Side-chain changes in a minibinder against a DUF6273 protein

The target was a DUF6273 domain-containing protein from a Clostridiaceae bacterium.

Target sequence: MIKKVGHYVSFGKYEQDNNTSNGKEKIEWLVLEVKDGKALVISKYALDCKPYNTSSTNVTWETCSLRNWLNNDFINSAFSATEKTMIPSVKVSADKNPDYSTSSGKATQDRLFLLSVKEMNKYLSSNSKRRCKSTDYAVANGAKGNYCSWWLRSPGAYQSYATEVFSTGEIYTKGGGVGAIGAVRPAMWISLA

Starting binder sequence: MAYLSEDASDEEVLKAYRAYLAAEKFLEKNPPNTPESLKADRIAREFLSSGKRPRALALLRRR

The two are predicted to dock like this:
Amino acid sequence: MIKKVGHYVSFGKYEQDNNTSNGKEKIEWLVLEVKDGKALVISKYALDCKPYNTSSTNVTWETCSLRNWLNNDFINSAFSATEKTMIPSVKVSADKNPDYSTSSGKATQDRLFLLSVKEMNKYLSSNSKRRCKSTDYAVANGAKGNYCSWWLRSPGAYQSYATEVFSTGEIYTKGGGVGAIGAVRPAMWISLA
Amino acid sequence: MAYLSEDASDEEVLKAYRAYLAAEKFLEKNPPNTPESLKADRIAREFLSSGKRPRALALLRRR
Repeated sequence: MIKKVGHYVSFGKYEQDNNTSNGKEKIEWLVLEVKDGKALVISKYALDCKPYNTSSTNVTWETCSLRNWLNNDFINSAFSATEKTMIPSVKVSADKNPDYSTSSGKATQDRLFLLSVKEMNKYLSSNSKRRCKSTDYAVANGAKGNYCSWWLRSPGAYQSYATEVFSTGEIYTKGGGVGAIGAVRPAMWISLA
Repeated sequence: MAYLSEDASDEEVLKAYRAYLAAEKFLEKNPPNTPESLKADRIAREFLSSGKRPRALALLRRR
């Protein structure tokens, strides 16, 4: 399998066409960076739709329910035991919002995470690169039926908000209330060997 | 508030834009996390994510 920046790779399986009779489908991932025997990837499509946090309260990436869901329910649903050995726990920086002084909290150790505003500007630097389509499963869970708005890990204008990418590809640094639903586009590092 | 389709009429786009402006004004004057602020936030985010702001502005320039 080719692990080159700008290429897609298949890894793991998740419900995508919302047709349980044909099982889960392989997840496609865009390679964003290759470094130190690992590849940073983000899903090609938004795979689900969930609130950033289960209640509308002050949170950071460290404390939000979406981080917990990614690193428990999602990872266990999407990957086999063998595949999980290829997903290292890595330091995920508490990148700041470039436009607001809200707290980003503490850096975390995660196997699955969301990109930050800083990482979006680094890896997906134009609106067209940031636009993301939803799977049928994500739509069934509340995402838009074509291009969607999707969560980033950086805080929004308020401590109860998180940043997002709009369906237009624009980064919206004011963000949305953490209790609202938004599409989920997971990122991870995959060990190459 | 329902999101706009690609087939939305000029009237629907302008109505949504006015709702967006009212939502932003409310958010400027009120604290976050109240039911009303969360509703206003949803209205503003739905309009902005529709991509219809340039069309709304163009329609207003025709006056």

Nothing here was measured; every structure and every effect on binding is a prediction.

The first step mutated the binder from S to D at position 49, in helix 2, and predicted binding was improved. The serine had rested against the target's F166 and hydrogen bonded through its backbone to the target's S167. Aspartate kept these contacts, bonded further with S167 and formed a salt bridge with the target's K144. A negative charge beside that lysine probably explained the gain. This design became the reference, the best so far, on which further mutations were made and judged.

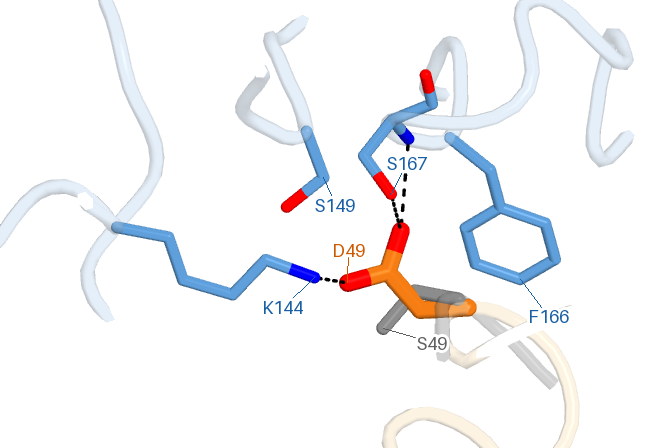
S to D at position 49, with the old side chain in gray, the new one in orange and target residues K144, S149, F166 and S167 in blue. Throughout, dashed lines are the polar contacts of just the one model drawn; some don't hold up in repeat predictions, and the text doesn't count them.

Step two combined A to G at position 16 with D to G at position 41, and predicted affinity was lower. Position 16, in helix 1, had no lasting target contact either way. In helix 2, the binder's D41 had lain against the target's Y161 and hydrogen bonded to it, whereas glycine hardly reached it. New contacts from the binder's N33 and R45 did not compensate. The loss at Y161 or glycine's tendency to loosen helices could have been responsible, and the pair was discarded.

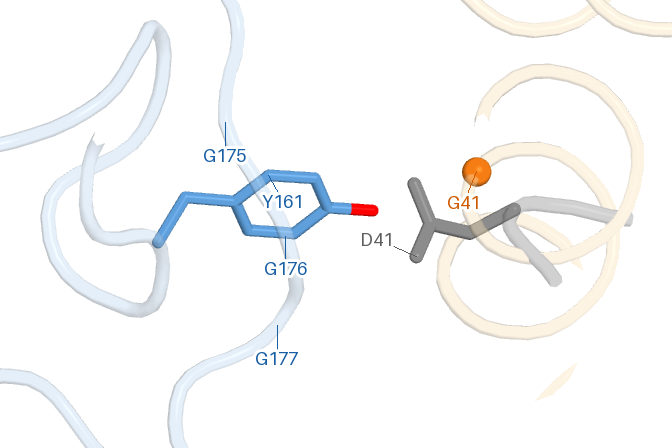
D to G at position 41, with target residues Y161, G175, G176 and G177.

In step three, E to D at position 24 left predicted binding essentially unchanged. This helix 1 residue formed a salt bridge with the target's K174 at either length, so the shorter acid seemed sufficient. A new backbone hydrogen bond from the binder's L27 to the target's Y158 brought no evident benefit, and the reference kept E24.

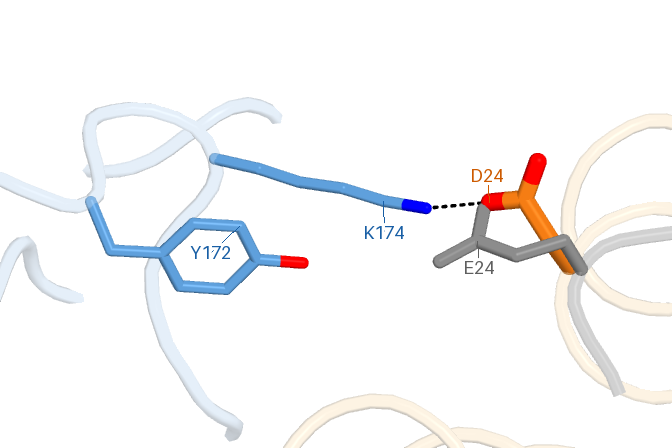
E to D at position 24, with target residues Y172 and K174.

Step four, L to Y at position 48, was predicted to impair binding severely. From helix 2, leucine had made hydrophobic contact with the target's F166 and Y172. With tyrosine, the binder could not be placed reliably on the target, so there were no new contacts to interpret. Perhaps the larger, rigid ring did not fit beside these aromatic residues. Leucine stayed.

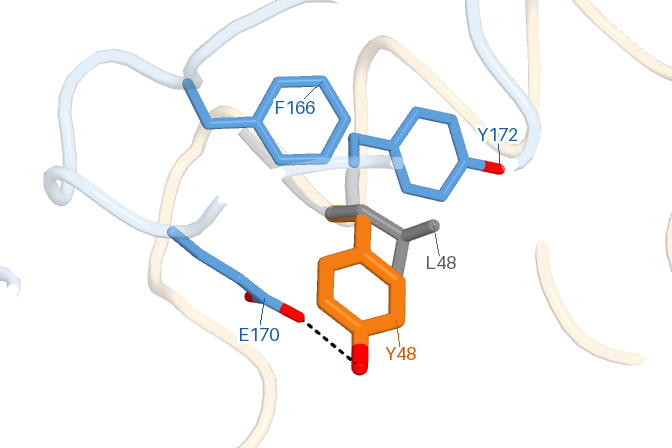
L to Y at position 48, with target residues F166, E170 and Y172.

Step five introduced R to F at position 45, also in helix 2, and predicted affinity was higher. Arginine had formed a salt bridge with the target's E164 and touched its G176. Phenylalanine instead settled against the target's S149, E164, F166 and Y172. Covering this partly aromatic surface, next to the binder's L48, was apparently worth more than the charge pair. The design with F45 and D49 became the reference.

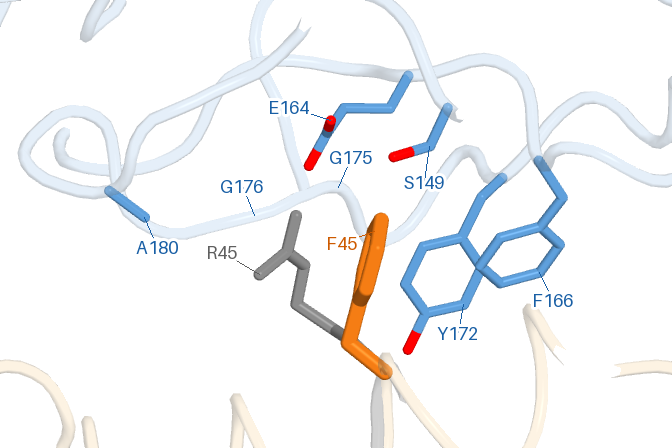
R to F at position 45, with target residues including S149, E164, F166 and Y172.

Step six paired L to Y at position 48 with D to I at position 49, and predicted binding was greatly reduced. No trustworthy bound arrangement emerged. The tyrosine had already been damaging alone, and isoleucine could not supply aspartate's salt bridge to the target's K144 or side-chain hydrogen bonds to its S167. How much isoleucine added to the damage was unclear, and neither mutation was kept.

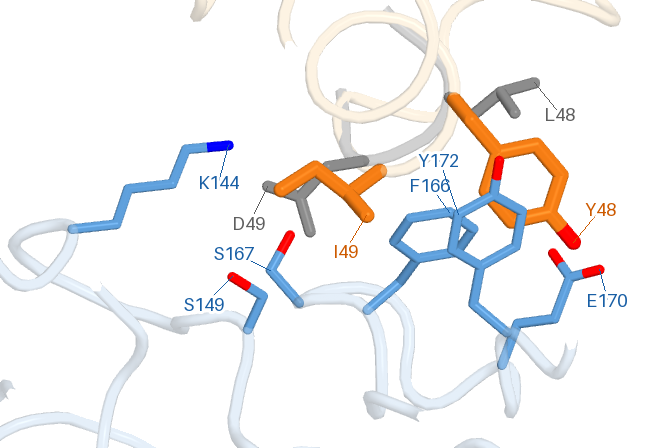
L to Y at position 48 and D to I at position 49, laid onto the earlier design's pose, with target residues including K144, F166, S167 and Y172.

Step seven made A to G at position 16 alone, and predicted affinity was about the same. Neither residue engaged the target steadily, although the binder's E46 gained a salt bridge to the target's K144. This suggested that the loss in step two had come mainly from position 41, with the caveat that the reference had changed in between. Alanine was retained.

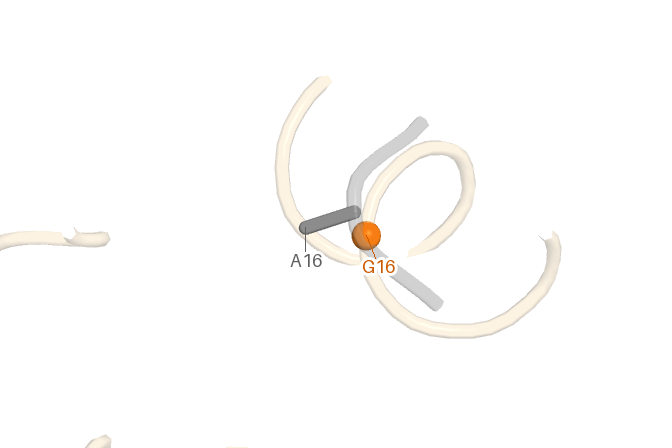
A to G at position 16, with no target residue near enough to be drawn.

In step eight, E to R at position 24 together with G to V at position 51 was predicted to impair binding. In this reference, the binder's E24 only grazed the target's K174, and arginine found no stable partner. Valine, in a binder loop, made fuller contact with the target's T168 than glycine had. Repulsion between arginine and lysine, or strain from a branched residue in the loop, might have outweighed that contact. Both mutations were dropped.

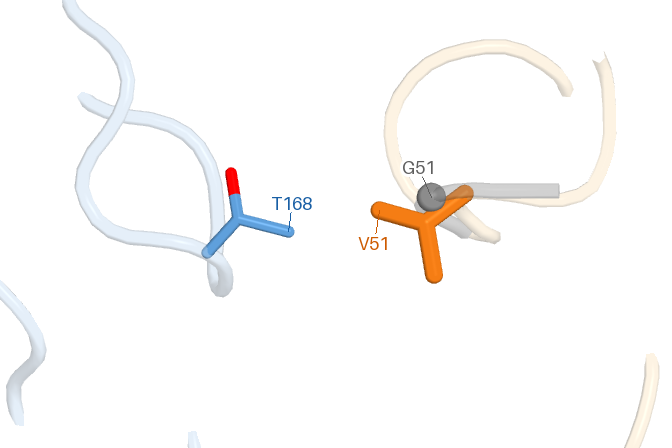
G to V at position 51, with target residue T168.

Step nine brought L to Q at position 38 and G to D at position 51, with predicted binding roughly unchanged. Position 38, in helix 2, only brushed the target's S56 before and after, while the new aspartate leaned on the target's T168. The binder's D41 gained a hydrogen bond to the backbone of the target's G177, and the binder's R42 gained a salt bridge to the target's E164 and contact with its A180. Extra contacts thus did not guarantee higher predicted affinity, and the reference stood.

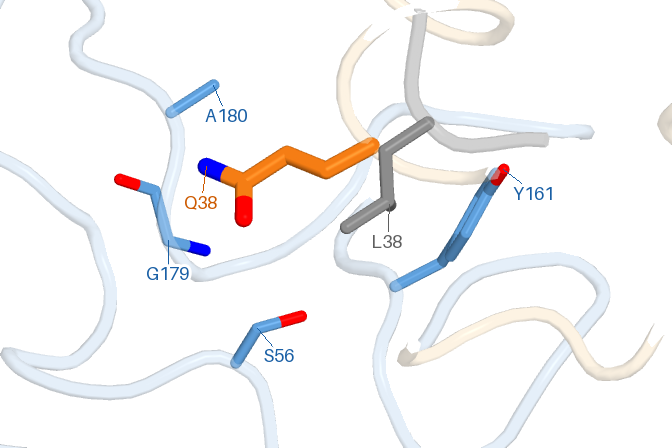
L to Q at position 38, with target residues S56, Y161, G179 and A180.

With E to V at position 24 and L to V at position 48 in step ten, predicted affinity was much lower. Position 24 lost its marginal contact with the target's K174. At position 48, the shorter valine still met the target's F166 but no longer reached its Y172. That loss seemed the likelier cause, perhaps along with valine's poor fit to helices, though neither mutation was tested alone. The pair was rejected.

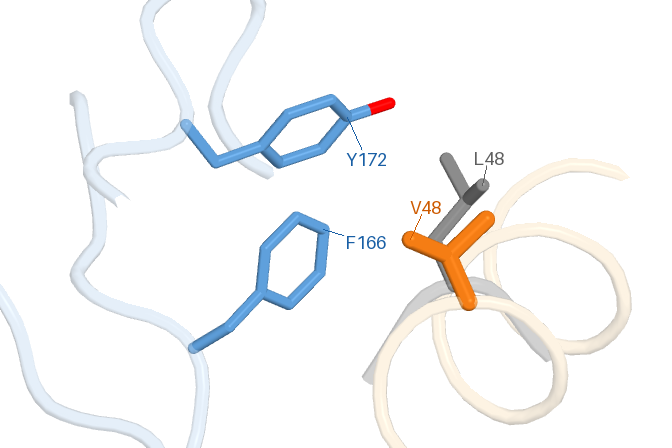
L to V at position 48, with target residues F166 and Y172.

Step eleven, F to H at position 45, reduced predicted binding. Histidine still lay against the target's E164, F166 and Y172 and added a hydrogen bond to E164, but it lost the target's S149. As in step five, the site appeared to reward a broad nonpolar ring over a polar interaction, and phenylalanine remained.

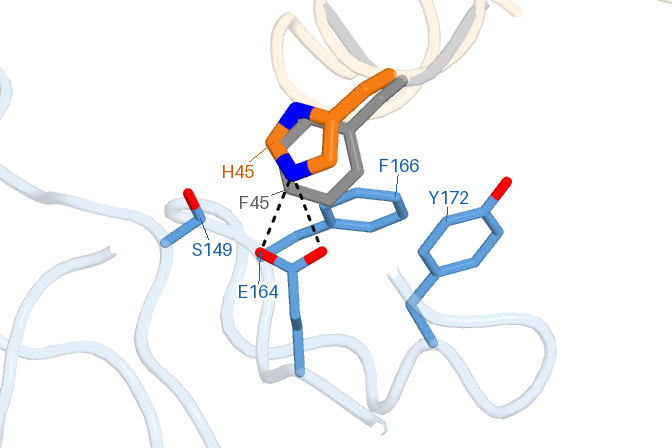
F to H at position 45, with target residues S149, E164, F166 and Y172.

Step twelve changed D to Y at position 41, and predicted affinity was lower. Tyrosine kept touching the target's Y161 but lost aspartate's hydrogen bond to it. It also contacted the target's G175 and G176 and hydrogen bonded to their backbone and to the target's E164. These contacts did not readily explain the decline, though accommodating a bulky ring may have carried a cost. The mutation was not adopted.

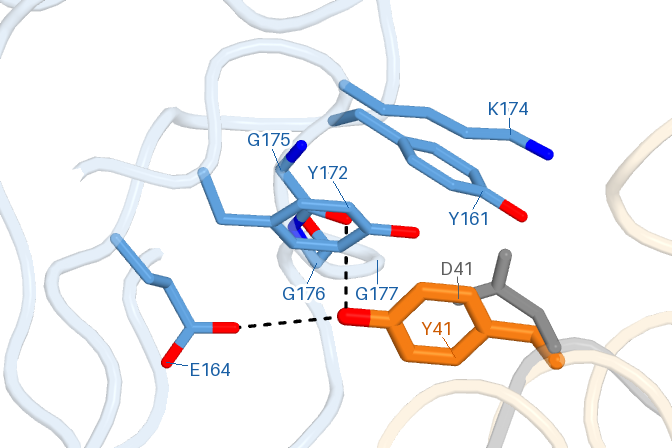
D to Y at position 41, with target residues including Y161, E164, G175 and G176.

In step thirteen, F to R at position 45 and D to G at position 49 were together predicted to impair binding heavily. The bound arrangement was too uncertain to read. The pair removed both the ring that had covered the target's F166 and Y172 and the acid that had paired with its K144, and glycine may also have weakened helix 2. The reference was left as it was.

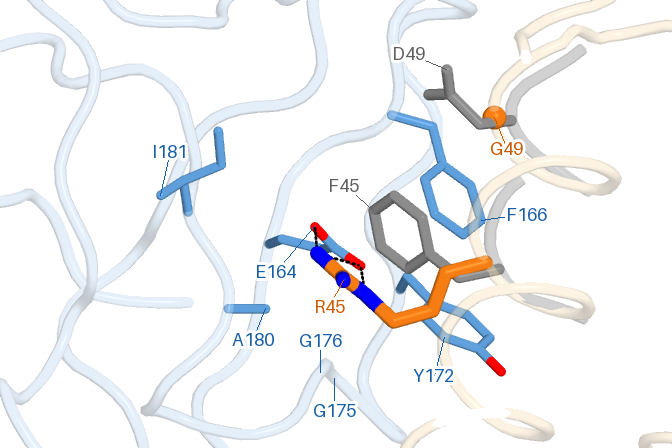
F to R at position 45 and D to G at position 49, with target residues including E164, F166, Y172 and G176.

After D to Q at position 49 in step fourteen, predicted binding was sharply reduced. Glutamine touched the target's F166 and S167 and hydrogen bonded to its S149 and the S167 backbone, but the salt bridge to its K144 was gone. The binder's E46 picked up that lysine without making good the loss, which suggested that the charge mattered at position 49 itself. Glutamine was set aside.

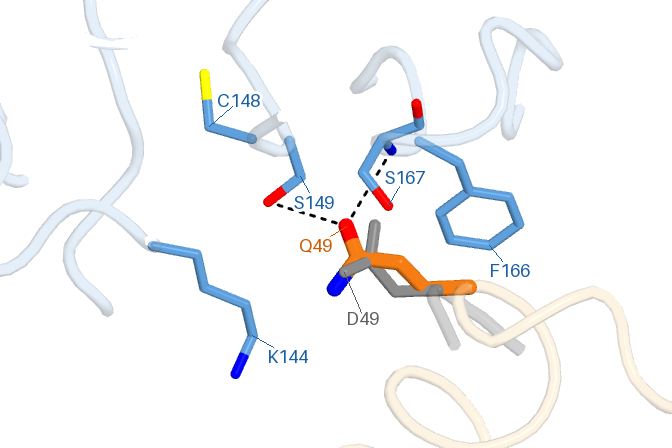
D to Q at position 49, with target residues K144, C148, S149, F166 and S167.

Step fifteen combined D to N at position 41 with D to E at position 49, and was predicted to improve binding. Glutamate preserved the salt bridge to the target's K144, the contact with its F166 and hydrogen bonding to its S167, and now also rested against that serine. Asparagine stayed against the target's Y161 but hydrogen bonded to the backbone of its G175 instead. The binder's P32 and L38 gained contacts with Y161, while its N33 lost a hydrogen bond to the target's S160. Neither mutation could be credited separately, and both entered the new reference.

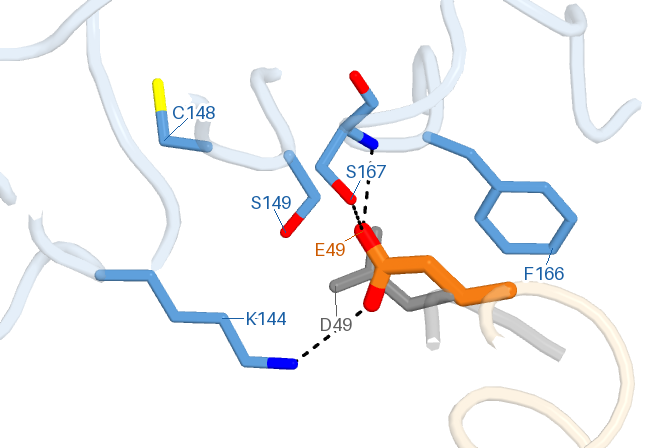
D to E at position 49, with target residues K144, C148, S149, F166 and S167.

Step sixteen made E to S at position 49, and predicted affinity was lower. Serine maintained contact with the target's F166 and hydrogen bonds with its S167, but could not form the salt bridge to its K144. This again pointed to the value of the negative charge, and glutamate was kept.

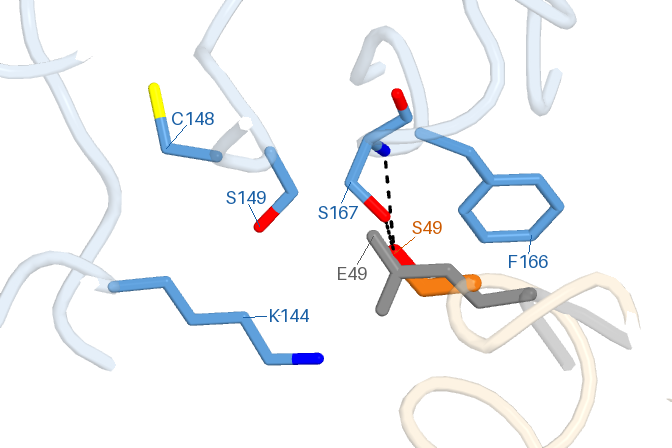
E to S at position 49, with target residues K144, C148, S149, F166 and S167.

The best design overall came from step fifteen, with predicted affinity far higher than at the start and a confidently modelled interface. Its net mutations were D to N at position 41, R to F at position 45 and S to E at position 49.

Final binder sequence: MAYLSEDASDEEVLKAYRAYLAAEKFLEKNPPNTPESLKANRIAFEFLESGKRPRALALLRRR

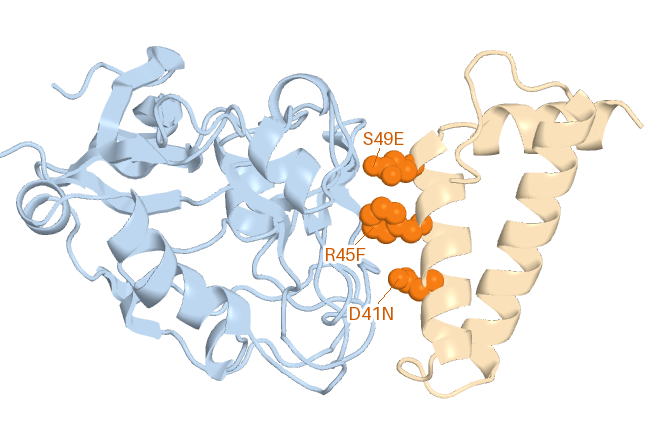
The whole final complex, with the target in pale blue, the binder in pale orange and the side chains that differ from the start as orange spheres.

Against this target, the predictions favored an interface carried by one face of the binder's helix 2. Phenylalanine at position 45 and leucine at position 48 covered the target's F166 and Y172, while an acid at position 49 paired with the target's K144 and hydrogen bonded to its S167. Position 41 suited a compact polar residue, aspartate or asparagine, against the target's Y161. Around this core, the binder's P32 and L38 also met Y161, and its E24 and R42 formed salt bridges with the target's K174 and E164, respectively, although the worth of these outer contacts was less clear.

The predictions argued against arginine or histidine at position 45, tyrosine and probably valine at position 48, an uncharged residue at position 49, and tyrosine and probably glycine at position 41. They favored side chains of matching size and charge over those that merely added contacts.